# Side-chain replacements in a minibinder against a bacterial hydrolase

The target is a bacterial hydrolase.

Target sequence: MQEFTIYVDVDDTLVRTSGNKRIRIPATINHIQQLKQQGATLYCWSSGGADYARLIAEELGILNLFTGFLPKPNMLIDDQDVNDWRYLIQVHPISCDSKSLDDYRQQLLDQASRNS

Starting binder sequence: QTLDERVLEQFYRLYDLYMDDPKKTAKDLKKAADAFLARVAGLITPNLQKFLRDFAEEAVKEKEEKDREAQ

Backbone model:
Amino acid sequence: MQEFTIYVDVDDTLVRTSGNKRIRIPATINHIQQLKQQGATLYCWSSGGADYARLIAEELGILNLFTGFLPKPNMLIDDQDVNDWRYLIQVHPISCDSKSLDDYRQQLLDQASRNS
Amino acid sequence: QTLDERVLEQFYRLYDLYMDDPKKTAKDLKKAADAFLARVAGLITPNLQKFLRDFAEEAVKEKEEKDREAQ
């Protein structure tokens, strides 16, 4: 069984910020709890940095879901174009509902098998 | 950009206006959110409708707590 690694954004994914208050986004939080329970490896990342991502996860009570916390990169040094990654899918928070980890594994296999 | 994504953006603008305005109450926010959801019902996917309803419920609870603390 292959490791399935998911990077989860913070702002507009786990929380919406308004004024001095952060409002949790239940759909995403519930979804990643299920994916973790199903065997996914989760990392949390943010343009606000790793310490910020960790702080928010702690405030939400979901610190234990994540294997690690990272800043989002400003640059990648990689011989492959990001648009050509065959083993990467991106999902908008409003599209997360109802899919299992196995659904995502199948989606990734289908994408990778295309002669793209 | 999908219709769902455009509706999400419009809902977030409404939410930001009500949460950032100290003259607006949690009842005001709930009314505006319910009216917005009624206007877009049948136009957006069931996934987005549930997403927005769940988010609005969370936001109203937070606003109610904030309004109580300001007494």

All the structures and binding outcomes described here are computed predictions, with no laboratory measurement behind them.

## 1. Glu62 to Ala

What happens when Glu62, on the binder's third helix, is cut back to Ala? The design becomes far more likely to bind, by the model, and takes over as the incumbent, the design on which the next replacement is made.

Glu62 lies against the target's Lys21 and forms a salt bridge with it, whereas Ala62 rests on the target's Ile23. Lys21 finds other binder partners, pairing with Glu65 and leaning on Met19. The binder's Asp16 also gains a hydrogen bond to the target's Ser18, while its Glu58 loses touch with Ile23. A plausible reading is that a small side chain gives Lys21 room to settle into a better arrangement.

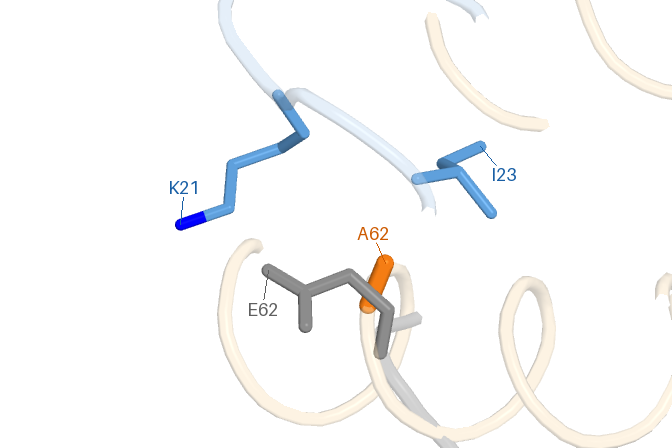
Binder Glu62 to Ala, with the old side chain in gray, the new one in orange and the target's Lys21 and Ile23 in blue. Only one of the repeated predictions is pictured each time, with dashes for its possible hydrogen bonds; the text follows the consensus of the predictions, so the two can differ.

## 2. Tyr12 to Ile

How does the binder fare with Ile in place of Tyr12 on its first helix? It is far inferior by the score, so the incumbent keeps Tyr.

Both side chains touch the target's Arg16, but with Ile the binder's Glu5 loses its contact with the target's His92. An aromatic ring offers arginine a broad, electron-rich face that a branched aliphatic group cannot supply, which may explain the large drop.

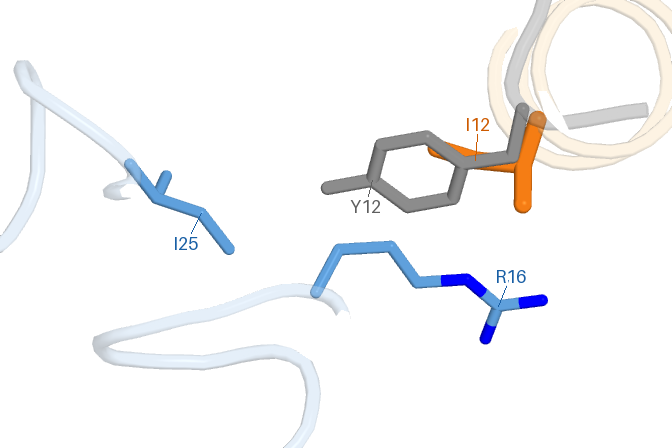
Binder Tyr12 to Ile, beside the target's Arg16 and Ile25.

## 3. Asp54 to Glu

What comes of lengthening Asp54 to Glu on the binder's third helix? The replacement is computed to be roughly neutral and is not carried forward.

Either acid sits against the target's Pro26. The extra methylene preserves the charge and reaches no new partner, so the target probably meets much the same surface.

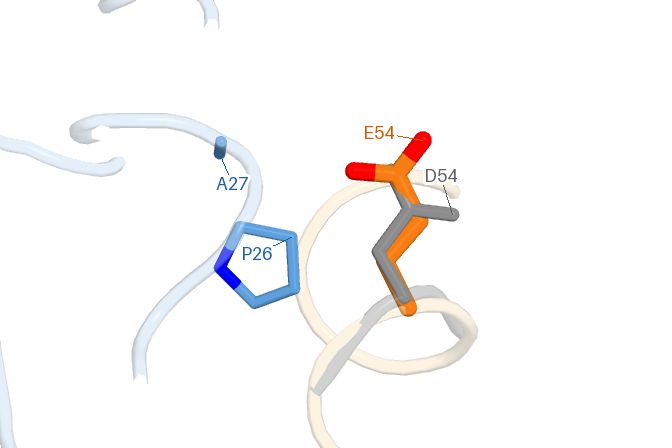
Binder Asp54 to Glu, with the target's Pro26 and Ala27.

## 4. Asp16 to Asn

Does it matter if Asp16, on the binder's first helix, becomes Asn? The variant is less likely to bind, by the model, and Asp stays.

Asp16 makes a salt bridge with the target's Arg16 and a hydrogen bond to the target's Ser18. Asn, similar in shape but uncharged, keeps the hydrogen bond and loses the bridge. So close a comparison suggests that the negative charge itself is valuable here.

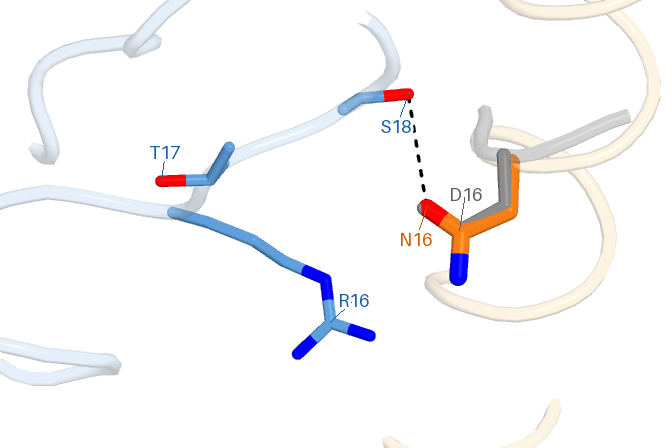
Binder Asp16 to Asn, near the target's Arg16, Thr17 and Ser18.

## 5. Leu48 to Ala

What is the effect of trimming Leu48 to Ala on the binder's third helix? The replacement is computed to be favorable, and the new incumbent carries Ala48 along with Ala62.

Ala still touches the target's Ile94, as Leu does, and the gains appear elsewhere. The binder's Asp4 now meets Ile94 too, and its Asn47 forms hydrogen bonds to the target's backbone at Ile94 and Cys96. The smaller side chain may let the binder draw closer to this stretch of the target.

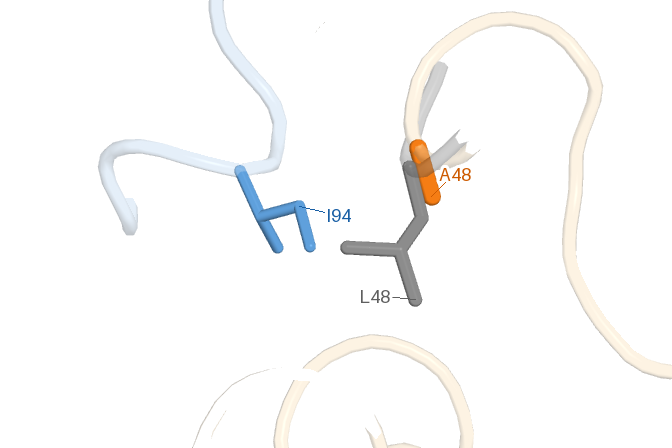
Binder Leu48 to Ala, next to the target's Ile94.

## 6. Asn47 to Ser

One position back on the same helix, what follows when Asn47 becomes Ser? The two designs are about level by the score, and the incumbent stands.

Ser stays against the target's Asp97 but lacks the hydrogen bonds to the backbone of Ile94 and Cys96. Since losing them costs so little, these bonds are unlikely to be the main source of the previous round's gain. An interface hydrogen bond often just replaces one made with water.

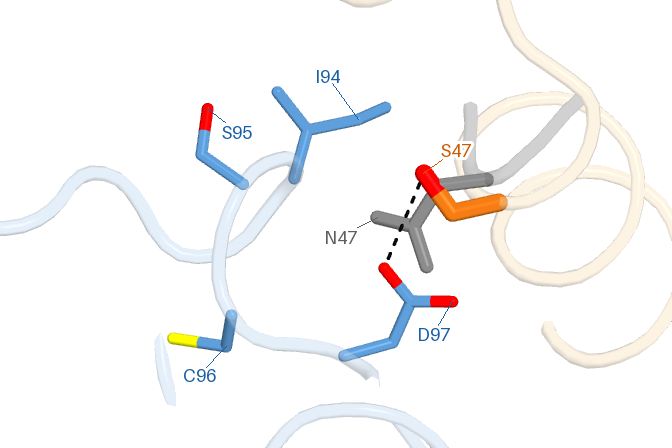
Binder Asn47 to Ser, with the target's Ile94, Ser95, Cys96 and Asp97.

## 7. Asp20 to Thr

How does the design respond to Thr in place of Asp20 on the binder's first helix? It is about as likely to bind as before, by the model, so Asp remains.

Asp20 forms a hydrogen bond to the backbone of Gly19 in a target loop, while Thr only grazes that residue. This polar contact also appears to be dispensable.

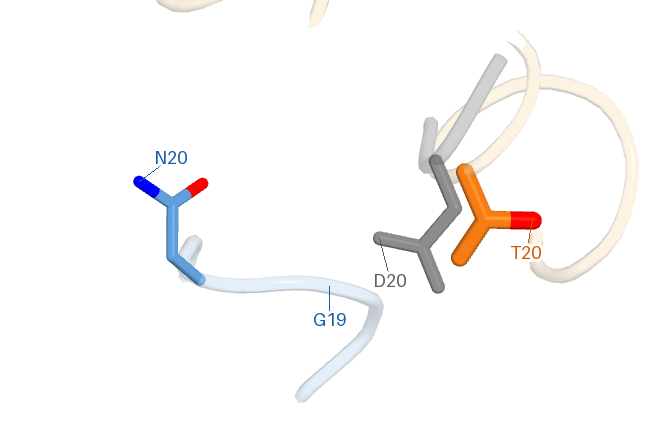
Binder Asp20 to Thr, alongside the target's Gly19 and Asn20.

## 8. Tyr15 to Val

What does exchanging Tyr15 for Val on the binder's first helix do? The result is far superior by the score, and Val15 joins Ala48 and Ala62 in the incumbent.

In the starting design Tyr15 lies against the target's Arg16, Ser18 and Ile23, but going into this round it only brushes Ser18. Val makes similarly faint contact with Ser18 and Ile23, so the contacts do not explain a gain this large. One possibility is that a bulky ring with little to do hinders the fit of its neighbors.

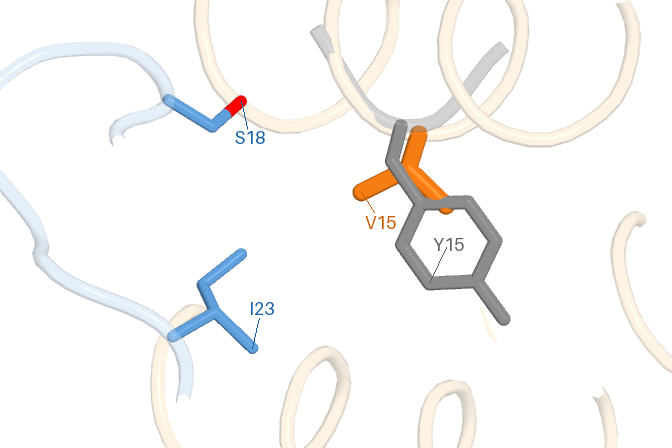
Binder Tyr15 to Val, near the target's Ser18 and Ile23.

## 9. Phe55 to Val

And if Val replaces Phe55 on the binder's third helix? The change is computed to be about neutral, and the incumbent retains Phe.

The ring spans the target's Arg16, Ile23 and Ile25. Val reaches only Ile25, and the binder's Met19 also loses its contact with Ile23. The contacts alone would suggest a penalty, but a hydrophobic group against Ile25 may be all that this position needs.

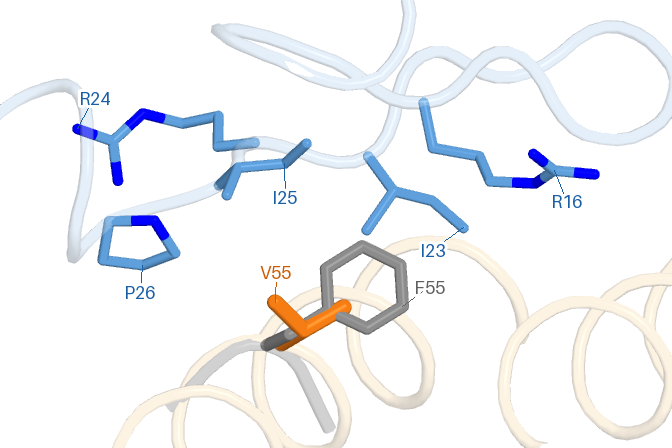
Binder Phe55 to Val, with the target's Arg16 and the stretch from Ile23 to Pro26.

## 10. Asn47 to Ile

What happens when the binder's polar Asn47 gives way to hydrophobic Ile? The variant is essentially tied with the incumbent by the score and is set aside.

Ile gives up the hydrogen bonds to the target's backbone at Ile94 and Cys96, as well as the contact with Asp97, and rests on the target's Ser98 instead. With Asn, Ser and Ile all faring alike, this third-helix position seems to have no strong chemical preference.

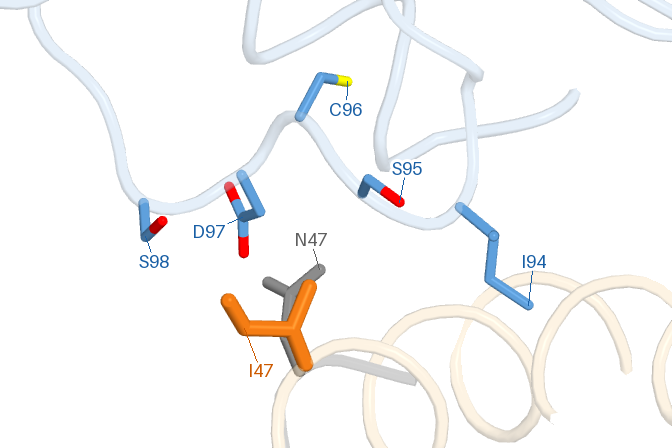
Binder Asn47 to Ile, beside target residues Ile94 through Ser98.

## 11. Phe51 to Tyr

Does adding a hydroxyl, by changing Phe51 to Tyr on the binder's third helix, make a difference? Binding is about equally likely, by the model, and Phe is kept.

Both rings cover the target's Ile25, Ala27, Pro93 and Ile94, a nonpolar patch assembled from two distant parts of its sequence. The ring presumably does the work in each case, and the hydroxyl is accommodated without gaining a hydrogen bond to the target.

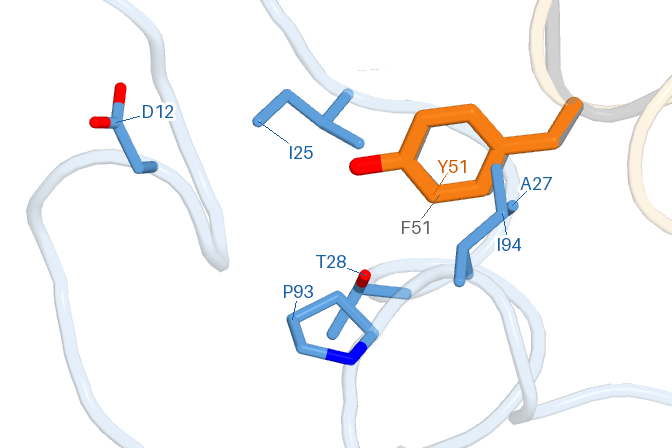
Binder Phe51 to Tyr, among the target's Asp12, Ile25, Ala27, Thr28, Pro93 and Ile94.

## 12. Glu5 to Gln

What results from turning Glu5, early in the binder's first helix, into Gln? The computed effect is negligible, so the incumbent is unchanged.

Each side chain lies against the target's His92. Compare Asp16 to Asn, where a similar move from acid to amide removes a salt bridge. Glu5 has no such bridge to the target, which is probably why its charge can be spared.

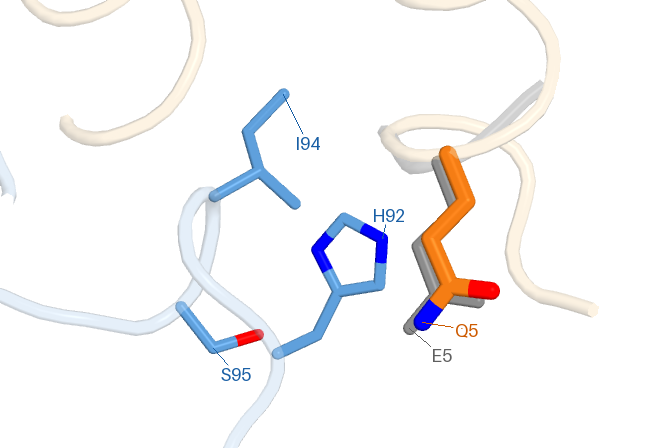
Binder Glu5 to Gln, with the target's His92, Ile94 and Ser95.

## 13. Asp54 to Glu

How does Asp54 to Glu fare now that the binder carries Val15 and Ala48? It is again about even by the score, and Asp stays.

The contact with the target's Pro26 persists. Elsewhere the binder's Asp20 loses its hydrogen bond to the backbone of the target's Gly19, and the lack of a penalty agrees with round 7, where that bond also seems to matter little.

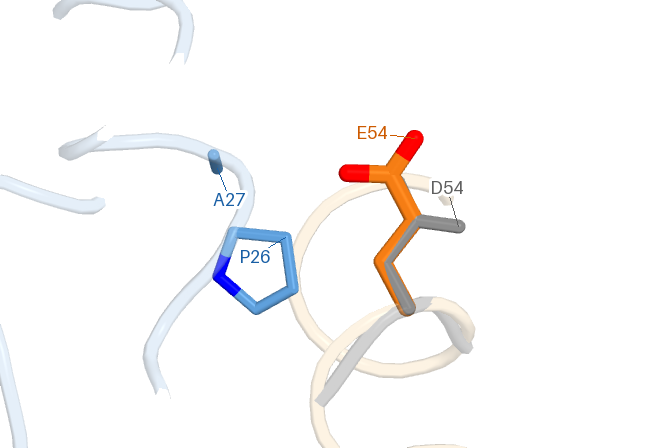
Binder Asp54 to Glu, next to the target's Pro26 and Ala27.

## 14. Ala62 to Trp

What if Ala62 on the binder's third helix grows into Trp? The replacement is computed to be unfavorable, and the incumbent keeps Ala.

By this round Ala62 only skims the target's Lys21 and Ile23, whereas Trp presses against both. However, Lys21 loses its contact with the binder's Met19 and its salt bridges to the binder's Glu65 and Glu69. Glu and Trp at position 62 both engage this lysine directly, and both trail Ala, which suggests that a larger residue keeps it from better partners.

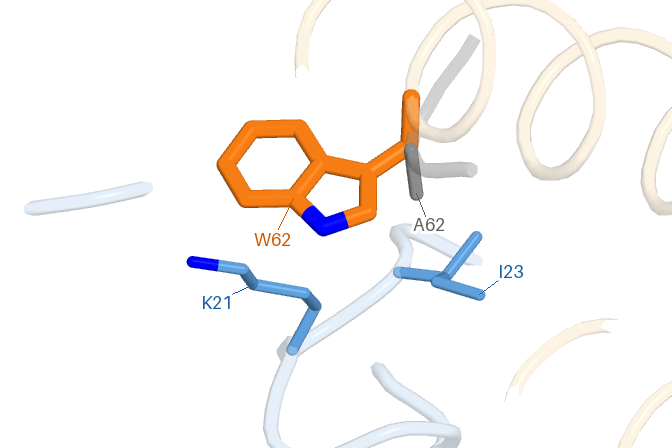
Binder Ala62 to Trp, beside the target's Lys21 and Ile23.

## 15. Lys66 to Leu

A turn farther along that helix, what comes of replacing Lys66 with Leu? By the model, the design is hardly more or less likely to bind, and Lys is retained.

Both residues touch the target's Lys21. Removing a positive charge next to another might be expected to help, but lysine also has a long hydrocarbon stem, and Leu may simply reproduce the contact that such a stem can make.

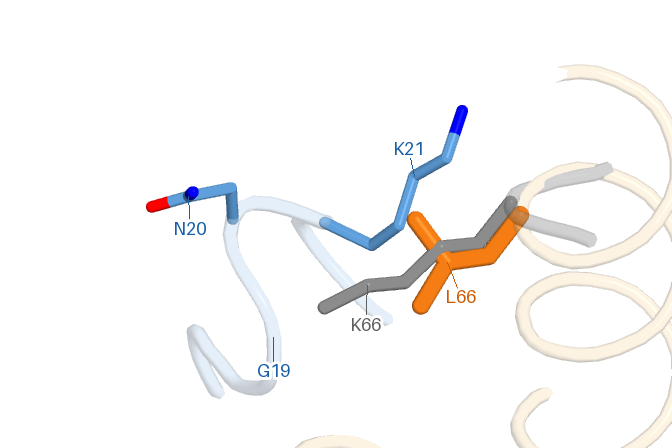
Binder Lys66 to Leu, near the target's Gly19, Asn20 and Lys21.

## 16. Phe55 to Tyr

How does the binder fare when Phe55 on its third helix becomes Tyr? It is on a par with the incumbent by the score, so the replacement is not adopted.

Tyr preserves the ring's contacts with the target's Arg16, Ile23 and Ile25. In addition, the binder's Ala62 settles against Ile23, and its Lys66 forms a hydrogen bond to the backbone of the target's Gly19. Val at this position removes contacts and Tyr adds them, yet neither shifts the prediction appreciably.

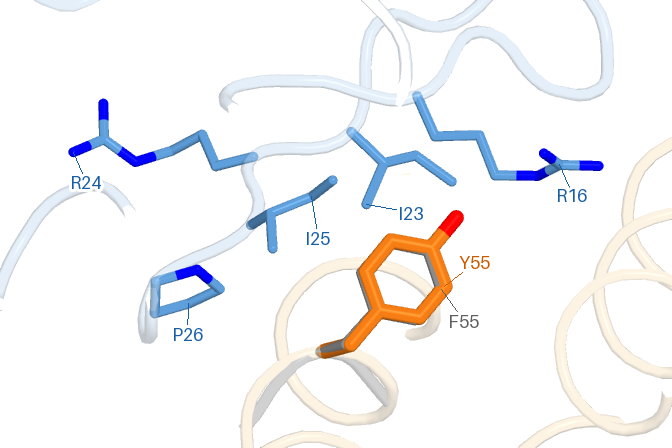
Binder Phe55 to Tyr, with the target's Arg16, Ile23, Arg24, Ile25 and Pro26.

## The final design and what the target wants

The best design overall is the incumbent from round 8, which combines Tyr15 to Val, Leu48 to Ala and Glu62 to Ala. By the model, it is far more likely to bind than the start, and its interface is predicted with confidence.

Final binder sequence: QTLDERVLEQFYRLVDLYMDDPKKTAKDLKKAADAFLARVAGLITPNAQKFLRDFAEEAVKAKEEKDREAQ

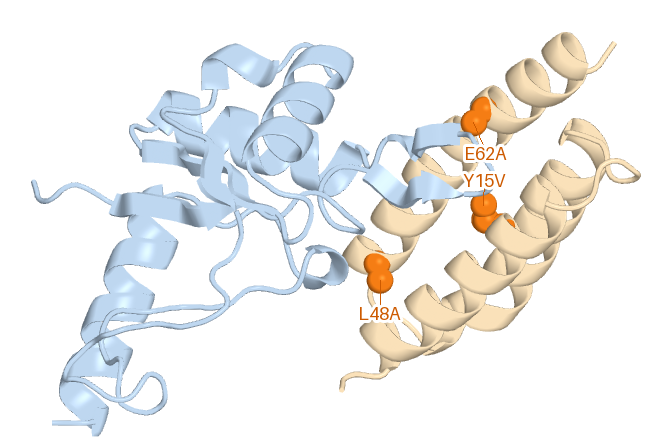
The whole final complex, with the target in pale blue, the binder in pale orange and the replaced side chains Val15, Ala48 and Ala62 as orange spheres.

On the binder's first helix, the predictions favor an aromatic residue at position 12 and a negative charge at 16, both facing the target's Arg16. On the third helix, Phe51 and Phe55 cover the nonpolar surface around the target's Ile25. Tyr is tolerated at either position, and Val at 55. The binder's Leu8 rests on the target's Ile94, and its Met19, Glu65 and Glu69 surround the target's Lys21, although no round tests these residues directly.

The predictions also favor small side chains at binder positions 15, 48 and 62, apparently because they leave room for neighboring residues to engage the target. Positions 5, 20, 47, 54 and 66 accept the alternatives tried with little computed effect. The things to avoid, by the model, are trading the ring at 12 for Ile, neutralizing the acid at 16, and placing bulk at 15, 48 or 62, even when the larger residue makes an attractive contact of its own.